# Reshaping a nanobody against an SH3 domain-containing protein

The starting design was a 116-residue nanobody, modelled against an SH3 domain-containing protein from Streptosporangium carneum (possibly one domain of it).

Starting design: QVQLQESGGGLVQAGGSLRLSCAASGNLSSSDGVGWYRQAPGKEREFVAGIADGRTHYADSVKGRFTISRDNAKNTVYLQMNSLKPEDTAVYYCAALVERSDRLYWGQGTQVTVSS

Target: MNVAMTVKRRAALAVAAVAAATAMIGATPAHADSLCNVNQNTWVRNAPNGAVLYTIPAGGGFRLLWTEASGWSYGHGNSRPNGYIPAGHLYGCH

Predicted starting complex, target first:
């Protein structure tokens, strides 16, 4: 259904309304709305703007746990260590 | 495989405190991230606080009032909530991002209700 992690918008979900993986508000399924892609080749770093750990190629997956107001998102690429990427590199979170 | 179980929620007067616990049944490493989220009725789930590898981060709305901490020996993450406001009323969930399994695990949630 209708859930994008980057979501401060009301309808674009819409599009929208995706769902992000289905469920309801209030239900807590395994959250597919934590899975995103990166829009460019992206360095994953050990801290906000820290040392590079690895790269995710453009289009690759990123499982998101949280985004900091500083503009850094914490999560990991598929089967890779946890780390930080610029939040603006994320799209398609569901 | 990790299971998470929250506890410590309840009803409290504004200005009061609660301490939430998130106990993990499987081993978490210090590099696995653990976060607290909350969802109020009619609102989207929002991030509250996270801890990974000794680094902590908080949503602006809770900075200075809430503290996340981790006891690796007990495999438990805590959220100390002070100076509670009615706006903090929500179901609180913990989530763990486990490096080795490429998975995000969620608890079932614990209700926090802050009365005026």
């Amino acid at each position: 259904m209708n859930v994008a992690m980057t979501v401060k918008r009301r309808a674009a979900l819409a599009v929208a309304a995706v769902a992000a993986a289905t469920a309801m508000i209030g239900a807590t399924p395994a959250h597919a709305d934590s899975l995103c892609n990166v829009n460019q080749n992206t360095w994953v770093r050990n801290a906000p703007n820290g040392a590079v750990l690895y790269t995710i190629p453009a289009g690759g997956g990123f499982r998101l746990l949280w985004t900091e107001a500083s503009g850094w998102s914490y999560g990991h690429g598929n089967s890779r260590p946890n780390g930080y990427i610029p939040a603006g590199h994320l799209y398609g979170c569901h | 495989q990790v299971q998470l179980q929250e506890s410590g929620g309840g009803l409290v007067q504004a200005g009061g405190s609660l301490r939430l616990s998130c106990a993990a049944s499987g081993n978490l490493s210090s590099s696995d991230g653990v976060g607290w989220y909350r969802q109020a009725p009619g609102k989207e789930r929002e991030f509250v606080a996270g801890i990974a590898d000794g680094r902590t981060h908080y949503a602006d709305s809770v900075k200075g009032r809430f503290t996340i901490s981790r006891d690796n020996a007990k495999n438990t993450v805590y959220l100390q909530m002070n100076s509670l406001k009615p706006e903090d009323t929500a179901v609180y969930y913990c989530a763990a991002l486990v490096e080795r399994s490429d998975r995000l695990y969620w608890g079932q949630g614990t209700q926090v209700t802050v009365s005026s």

Numbering runs sequentially along each chain, without an antibody scheme. All structures and binding outcomes here were computed, and none was measured.

The binder's CDR3 loop made the broadest contact, with Leu97 lying against target Arg63, Leu65, Gly75, His76 and Asn82. Framework residues Tyr37 and Phe47 met target Leu65 and Trp66. CDR2 reached target Pro48, Glu68 and Tyr74, while in CDR1 the Ser31 backbone hydrogen-bonded to target Tyr74 and Asn82. Each step made replacements in the parent sequence, meaning the best binder so far.

Step 1. Asp102 to His and Leu104 to Trp were made together in CDR3. Asp102 had hydrogen-bonded to target Arg63, His76 and Ser79, and Leu104 had rested on target Leu65. The pair underperformed greatly in silico. No reliable pose emerged, perhaps because the rings crowded this patch or disrupted its hydrogen bonds.

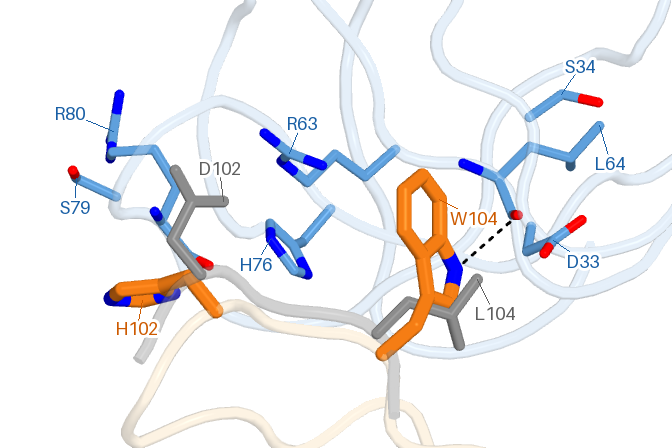
Asp102 to His and Leu104 to Trp near target Arg63, His76 and Ser79, with old side chains gray, new ones orange and target residues blue. Dashes in these pictures mark polar contacts in a single prediction; the text counts only contacts that most of the models share.

Step 2. Asp32 to Glu lengthened a CDR1 side chain that grazed target Tyr74 and Asn82. It outperformed the parent sequence in silico and was kept. Glu32 remained peripheral, but binder Arg100 gained contact with target Ser79 and Arg80 while binder Ser31 and Asp102 lost some contacts, suggesting an indirect benefit.

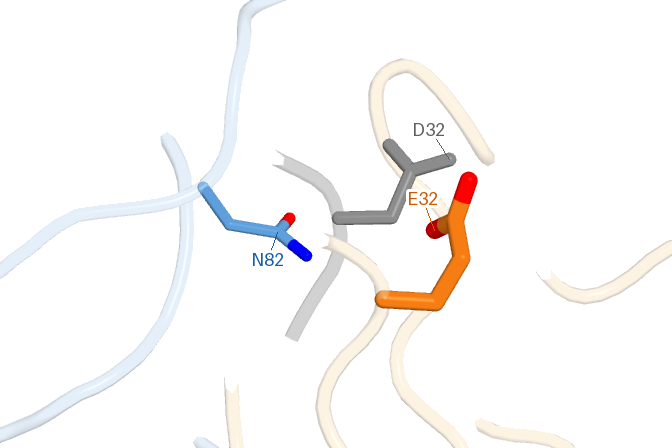
Asp32 to Glu beside target Asn82.

Step 3. Gly50 to Leu and Ala52 to Ser altered CDR2, where the glycine had brushed target Trp66 and the alanine had lain against Trp66 and Tyr74. In silico, the variant underperformed badly. It could not be placed confidently; leucine may have lacked room, or polar serine may have suited the aromatic surface poorly.

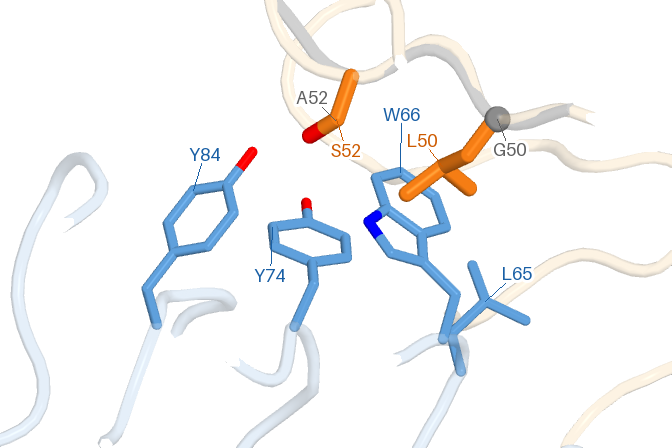
Gly50 to Leu and Ala52 to Ser, overlaid on the earlier pose near target Trp66 and Tyr74.

Step 4. Leu97 to Tyr came with Val98 to Leu. Leu97 had nestled among target Leu65, His76 and their neighbours, whereas Val98 had only skimmed target His76 and Asn82. Severe underperformance followed in silico. The pose was uncertain, plausibly because tyrosine was too large for the leucine's site.

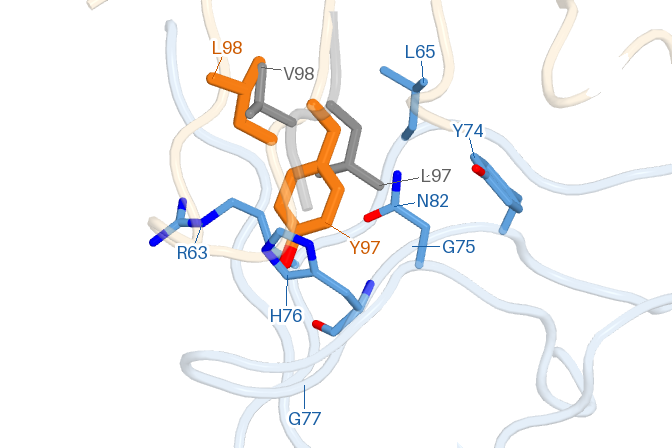
Leu97 to Tyr and Val98 to Leu, overlaid on the earlier pose near target Leu65, His76 and Asn82.

Step 5. Arg100 to Tyr changed a CDR3 residue lying along target Ser79, Arg80 and Pro81. This design outperformed in silico and became the parent sequence. Tyrosine kept those contacts, and the backbones of binder Ser31, Gly33 and Val98 gained hydrogen bonds to the target. An uncharged ring may have sat more comfortably beside positive Arg80, at least in this background.

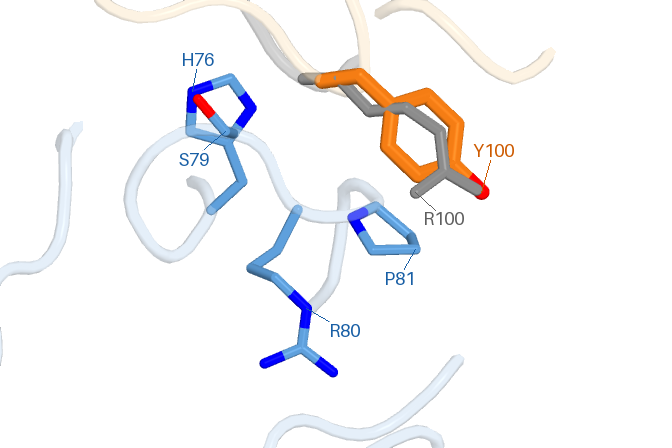
Arg100 to Tyr beside target Ser79, Arg80 and Pro81.

Step 6. Leu104 to His replaced a side chain touching target Arg63 and Leu65. It underperformed in silico. Histidine hydrogen-bonded to the backbone of target Ala32 and Leu64 but left Leu65, suggesting that new polar bonds did not repay the lost hydrophobic packing.

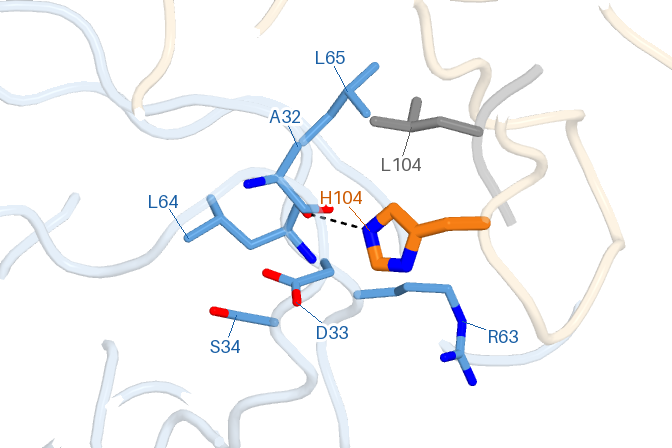
Leu104 to His near target Ala32, Arg63, Leu64 and Leu65.

Step 7. Leu97 to Ile and Leu104 to Arg changed both leucines covering target Arg63 and Leu65. Together they underperformed by a wide margin in silico. No dependable pose was found; isoleucine's different branching or charge repulsion from target Arg63 could have been responsible.

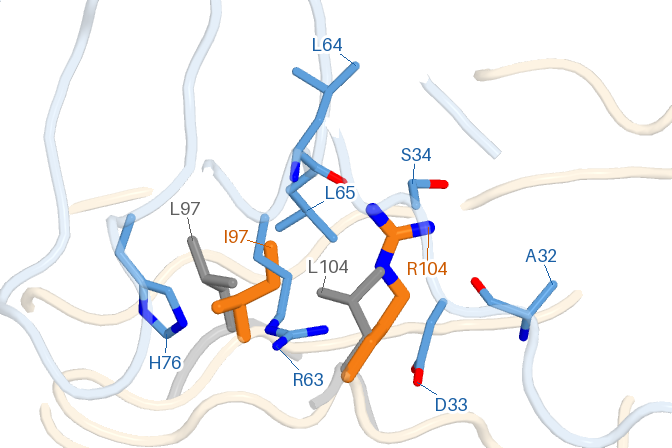
Leu97 to Ile and Leu104 to Arg, overlaid on the earlier pose near target Arg63 and Leu65.

Step 8. Ala95 to Phe accompanied Tyr100 to Ile in CDR3. The alanine had scarcely reached target Leu65, and the tyrosine had lined the target's Ser79 to Pro81 loop. The combination underperformed heavily in silico. Its placement was unresolved, possibly through crowding by phenylalanine or loss of the tyrosine's packing.

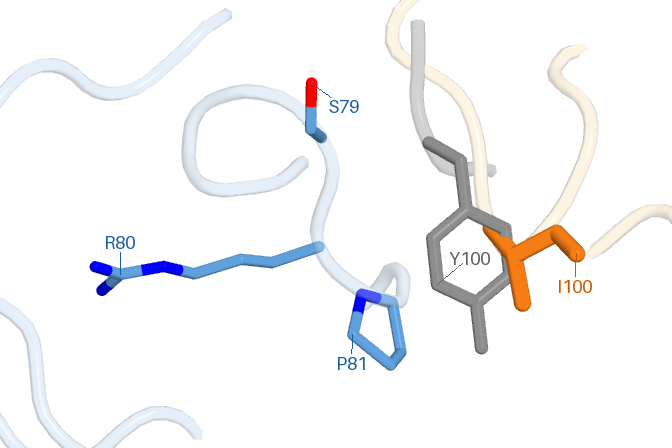
Tyr100 to Ile beside target Ser79, Arg80 and Pro81.

Step 9. Tyr100 to Asp and Ser101 to Ala changed that same tyrosine and a serine whose backbone bonded to target His76 and Ser79. In silico, they underperformed sharply. The binder shifted, Asp100 had no stable contact, and Ala101 kept only the His76 bond. Aspartate may have been too short to cover the target loop, despite its charge complementing Arg80.

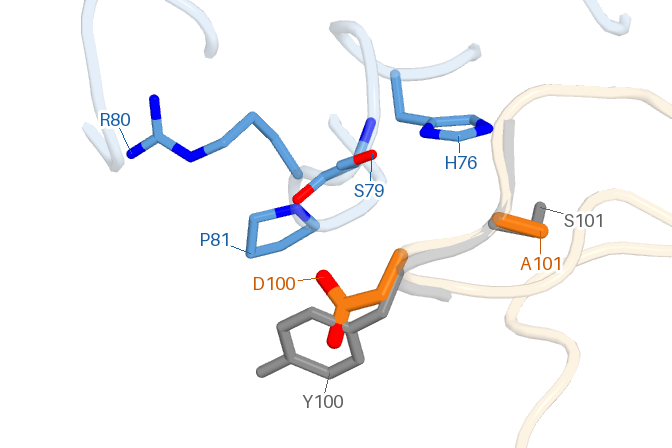
Tyr100 to Asp and Ser101 to Ala near target His76 and Arg80, with the old binder overlaid on the new pose.

Step 10. Ile51 to His in CDR2 was paired with Glu99 to Asp in CDR3. Ile51 had grazed target Trp66; Glu99 had touched target Pro81 and Asn82, bonding to the latter's backbone. The result underperformed greatly in silico. In a shifted pose, Asp99 kept the bond but lost packing against Asn82. Shorter reach may have mattered, though His51 could also have contributed.

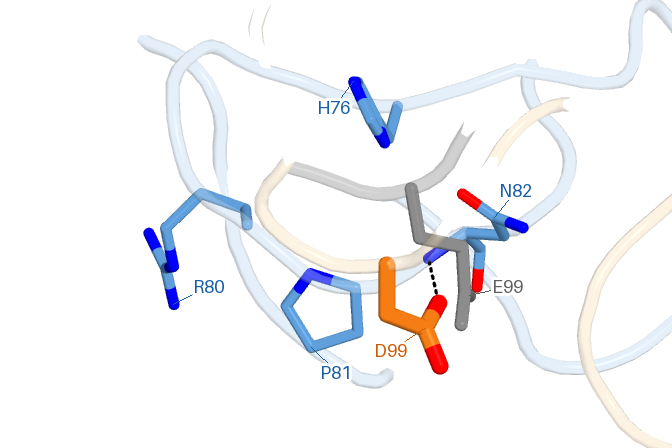
Glu99 to Asp near target Pro81 and Asn82.

Step 11. Ser101 to Arg enlarged a residue that held target His76 and Ser79 through its backbone. It roughly matched the parent sequence in silico and was not kept. The His76 bond survived, and new bonds from binder Asp102 to target Ser79 perhaps offset those lost by residues 101 and 98.

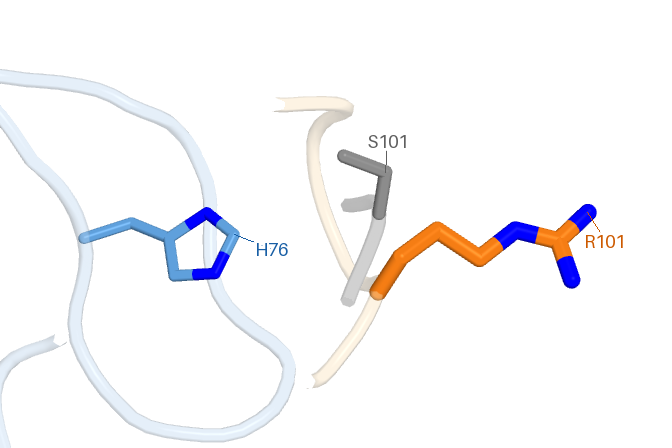
Ser101 to Arg beside target His76.

Step 12. Gly33 to Asp added a side chain where the CDR1 backbone bonded to target Tyr74. This single replacement underperformed severely in silico. No trustworthy pose remained, suggesting that the position needed glycine's small size or backbone freedom.

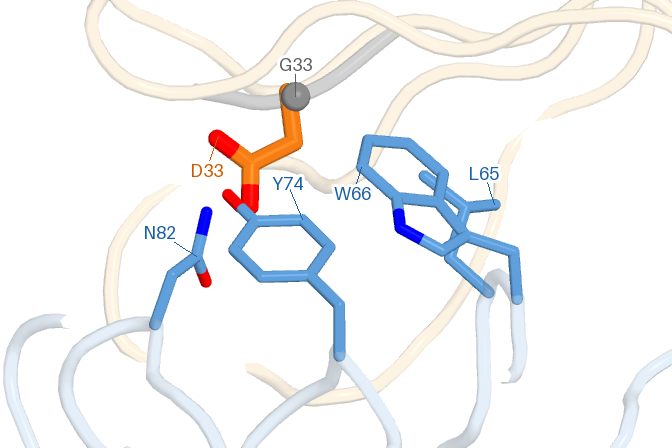
Gly33 to Asp, overlaid on the earlier pose near target Trp66 and Tyr74.

Step 13. Glu32 to Gly and Gly35 to Ala changed CDR1 residues in faint contact, the first with target Tyr74 and Asn82, the second with Leu65 and Trp66. The pair outperformed in silico and was carried forward. Gly32 stayed peripheral, while Ala35 settled against target Leu65 and Trp66. Binder Ser31 and Gly33 lost hydrogen bonds, and Tyr37 lost packing. The added methyl may have filled a hydrophobic gap, but neither replacement was tested alone.

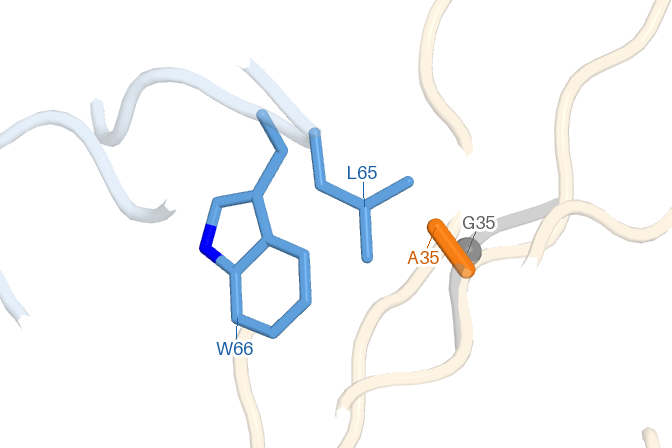
Gly35 to Ala beside target Leu65 and Trp66.

Step 14. Tyr100 to Arg restored the original residue where tyrosine lay along target Ser79, Arg80 and Pro81. Performance in silico was about level, so tyrosine stayed. Arginine kept the packing and added a bond to the Ser79 backbone, possibly balancing repulsion from Arg80. Tyrosine's earlier advantage thus seemed to depend on context.

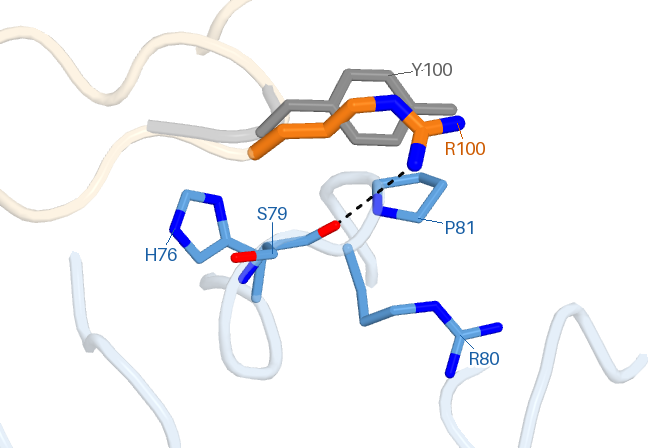
Tyr100 to Arg near target Ser79, Arg80 and Pro81.

Step 15. Leu97 to Ile and Leu104 to Ile swapped the leucines over target Arg63 and Leu65 for their isomer. The variant underperformed badly in silico. Ile104 preserved its contacts, but Ile97 lost target Arg63 and Asn82, suggesting that shape mattered as well as hydrophobicity, although the effects were not separated.

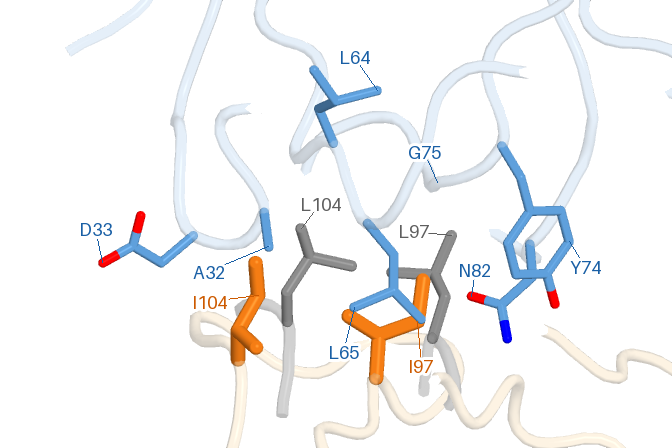
Leu97 to Ile and Leu104 to Ile near target Leu65, Gly75 and Asn82.

Step 16. Ser101 to Asn altered the residue whose backbone bonded to target His76 and Ser79. In silico it underperformed by a large margin. The binder moved, leaving Asn101 without lasting contact. The contacts did not explain why arginine had been tolerated and asparagine was not.

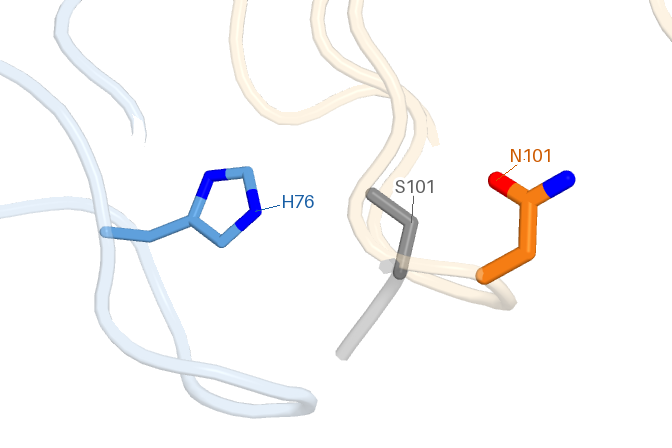
Ser101 to Asn beside target His76.

Step 17. Ala35 to Phe and Gly50 to Met added bulk where alanine met target Leu65 and Trp66 and glycine skimmed Trp66. These replacements underperformed heavily in silico. The binder had no convincing placement, probably because one or both side chains crowded the tryptophan.

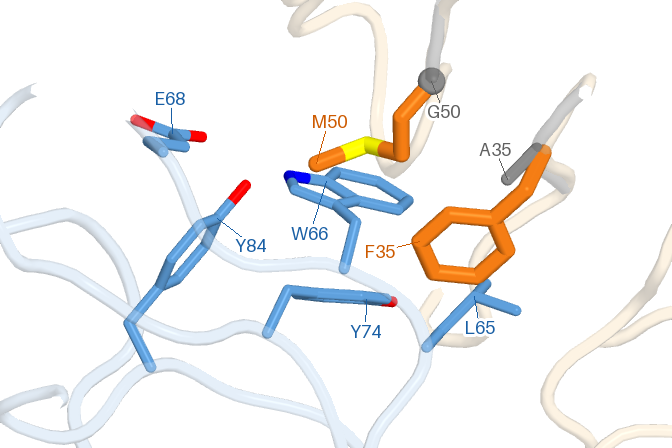
Ala35 to Phe and Gly50 to Met, overlaid on the earlier pose near target Leu65 and Trp66.

Step 18. Glu99 to Ile replaced the side chain that touched target Pro81 and bonded to the Asn82 backbone. Underperformance in silico was large. Isoleucine hardly reached either residue, and binder Tyr100 lost its backbone bond to target Arg80. Glutamate's length and polar tip probably helped anchor this stretch.

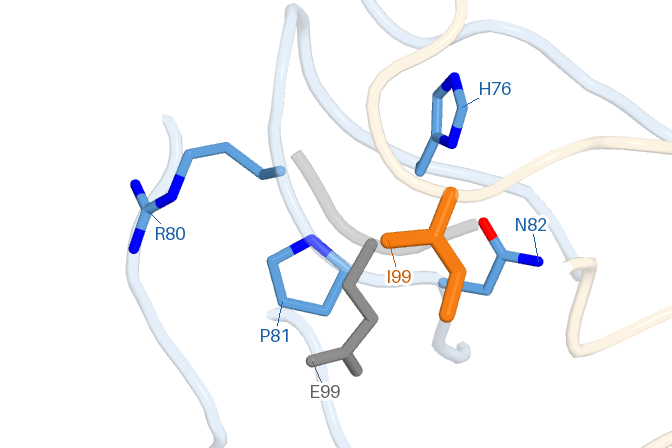
Glu99 to Ile near target Arg80, Pro81 and Asn82.

Step 19. Gly50 to Tyr put a ring where glycine lightly touched target Trp66. It greatly underperformed the parent sequence in silico. As with the variants carrying leucine or methionine here, no reliable pose emerged, suggesting little room for bulk.

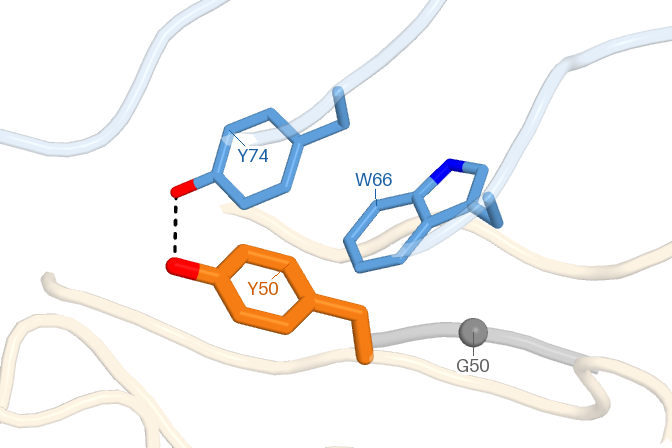
Gly50 to Tyr near target Trp66 and Tyr74.

The best design came from step 13 and far outperformed the start in silico, with a confidently predicted interface. Its net replacements were Asp32 to Gly, Gly35 to Ala and Arg100 to Tyr.

Final design: QVQLQESGGGLVQAGGSLRLSCAASGNLSSSGGVAWYRQAPGKEREFVAGIADGRTHYADSVKGRFTISRDNAKNTVYLQMNSLKPEDTAVYYCAALVEYSDRLYWGQGTQVTVSS

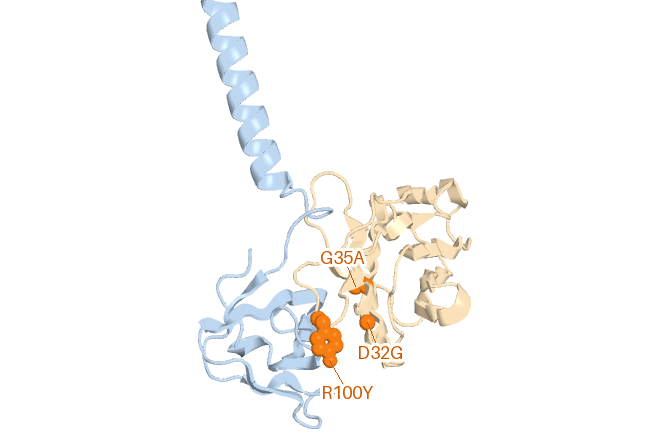
The whole final complex, with the target pale blue, the binder pale orange and side chains differing from the start as orange spheres.

Against this target, the predictions favored an interface carried by CDR3: leucines at 97 and 104 over target Arg63 and Leu65, glutamate at 99 reaching target Asn82, and tyrosine or arginine at 100 along target Ser79 to Pro81. Binder Ser101 and Asp102 supplied backbone hydrogen bonds, with arginine also tolerated at 101. Around target Leu65, Trp66 and Tyr74, the predictions preferred small binder residues (Gly33, Ala35, Gly50 and Ala52) beside framework Tyr37 and Phe47. They disfavored aspartate at binder position 33, bulk at 50, isoleucine at 99, asparagine at 101 and histidine at 104. Replacing Leu97 or placing phenylalanine at 35 or 95 also looked unfavorable, though that evidence came only from paired replacements.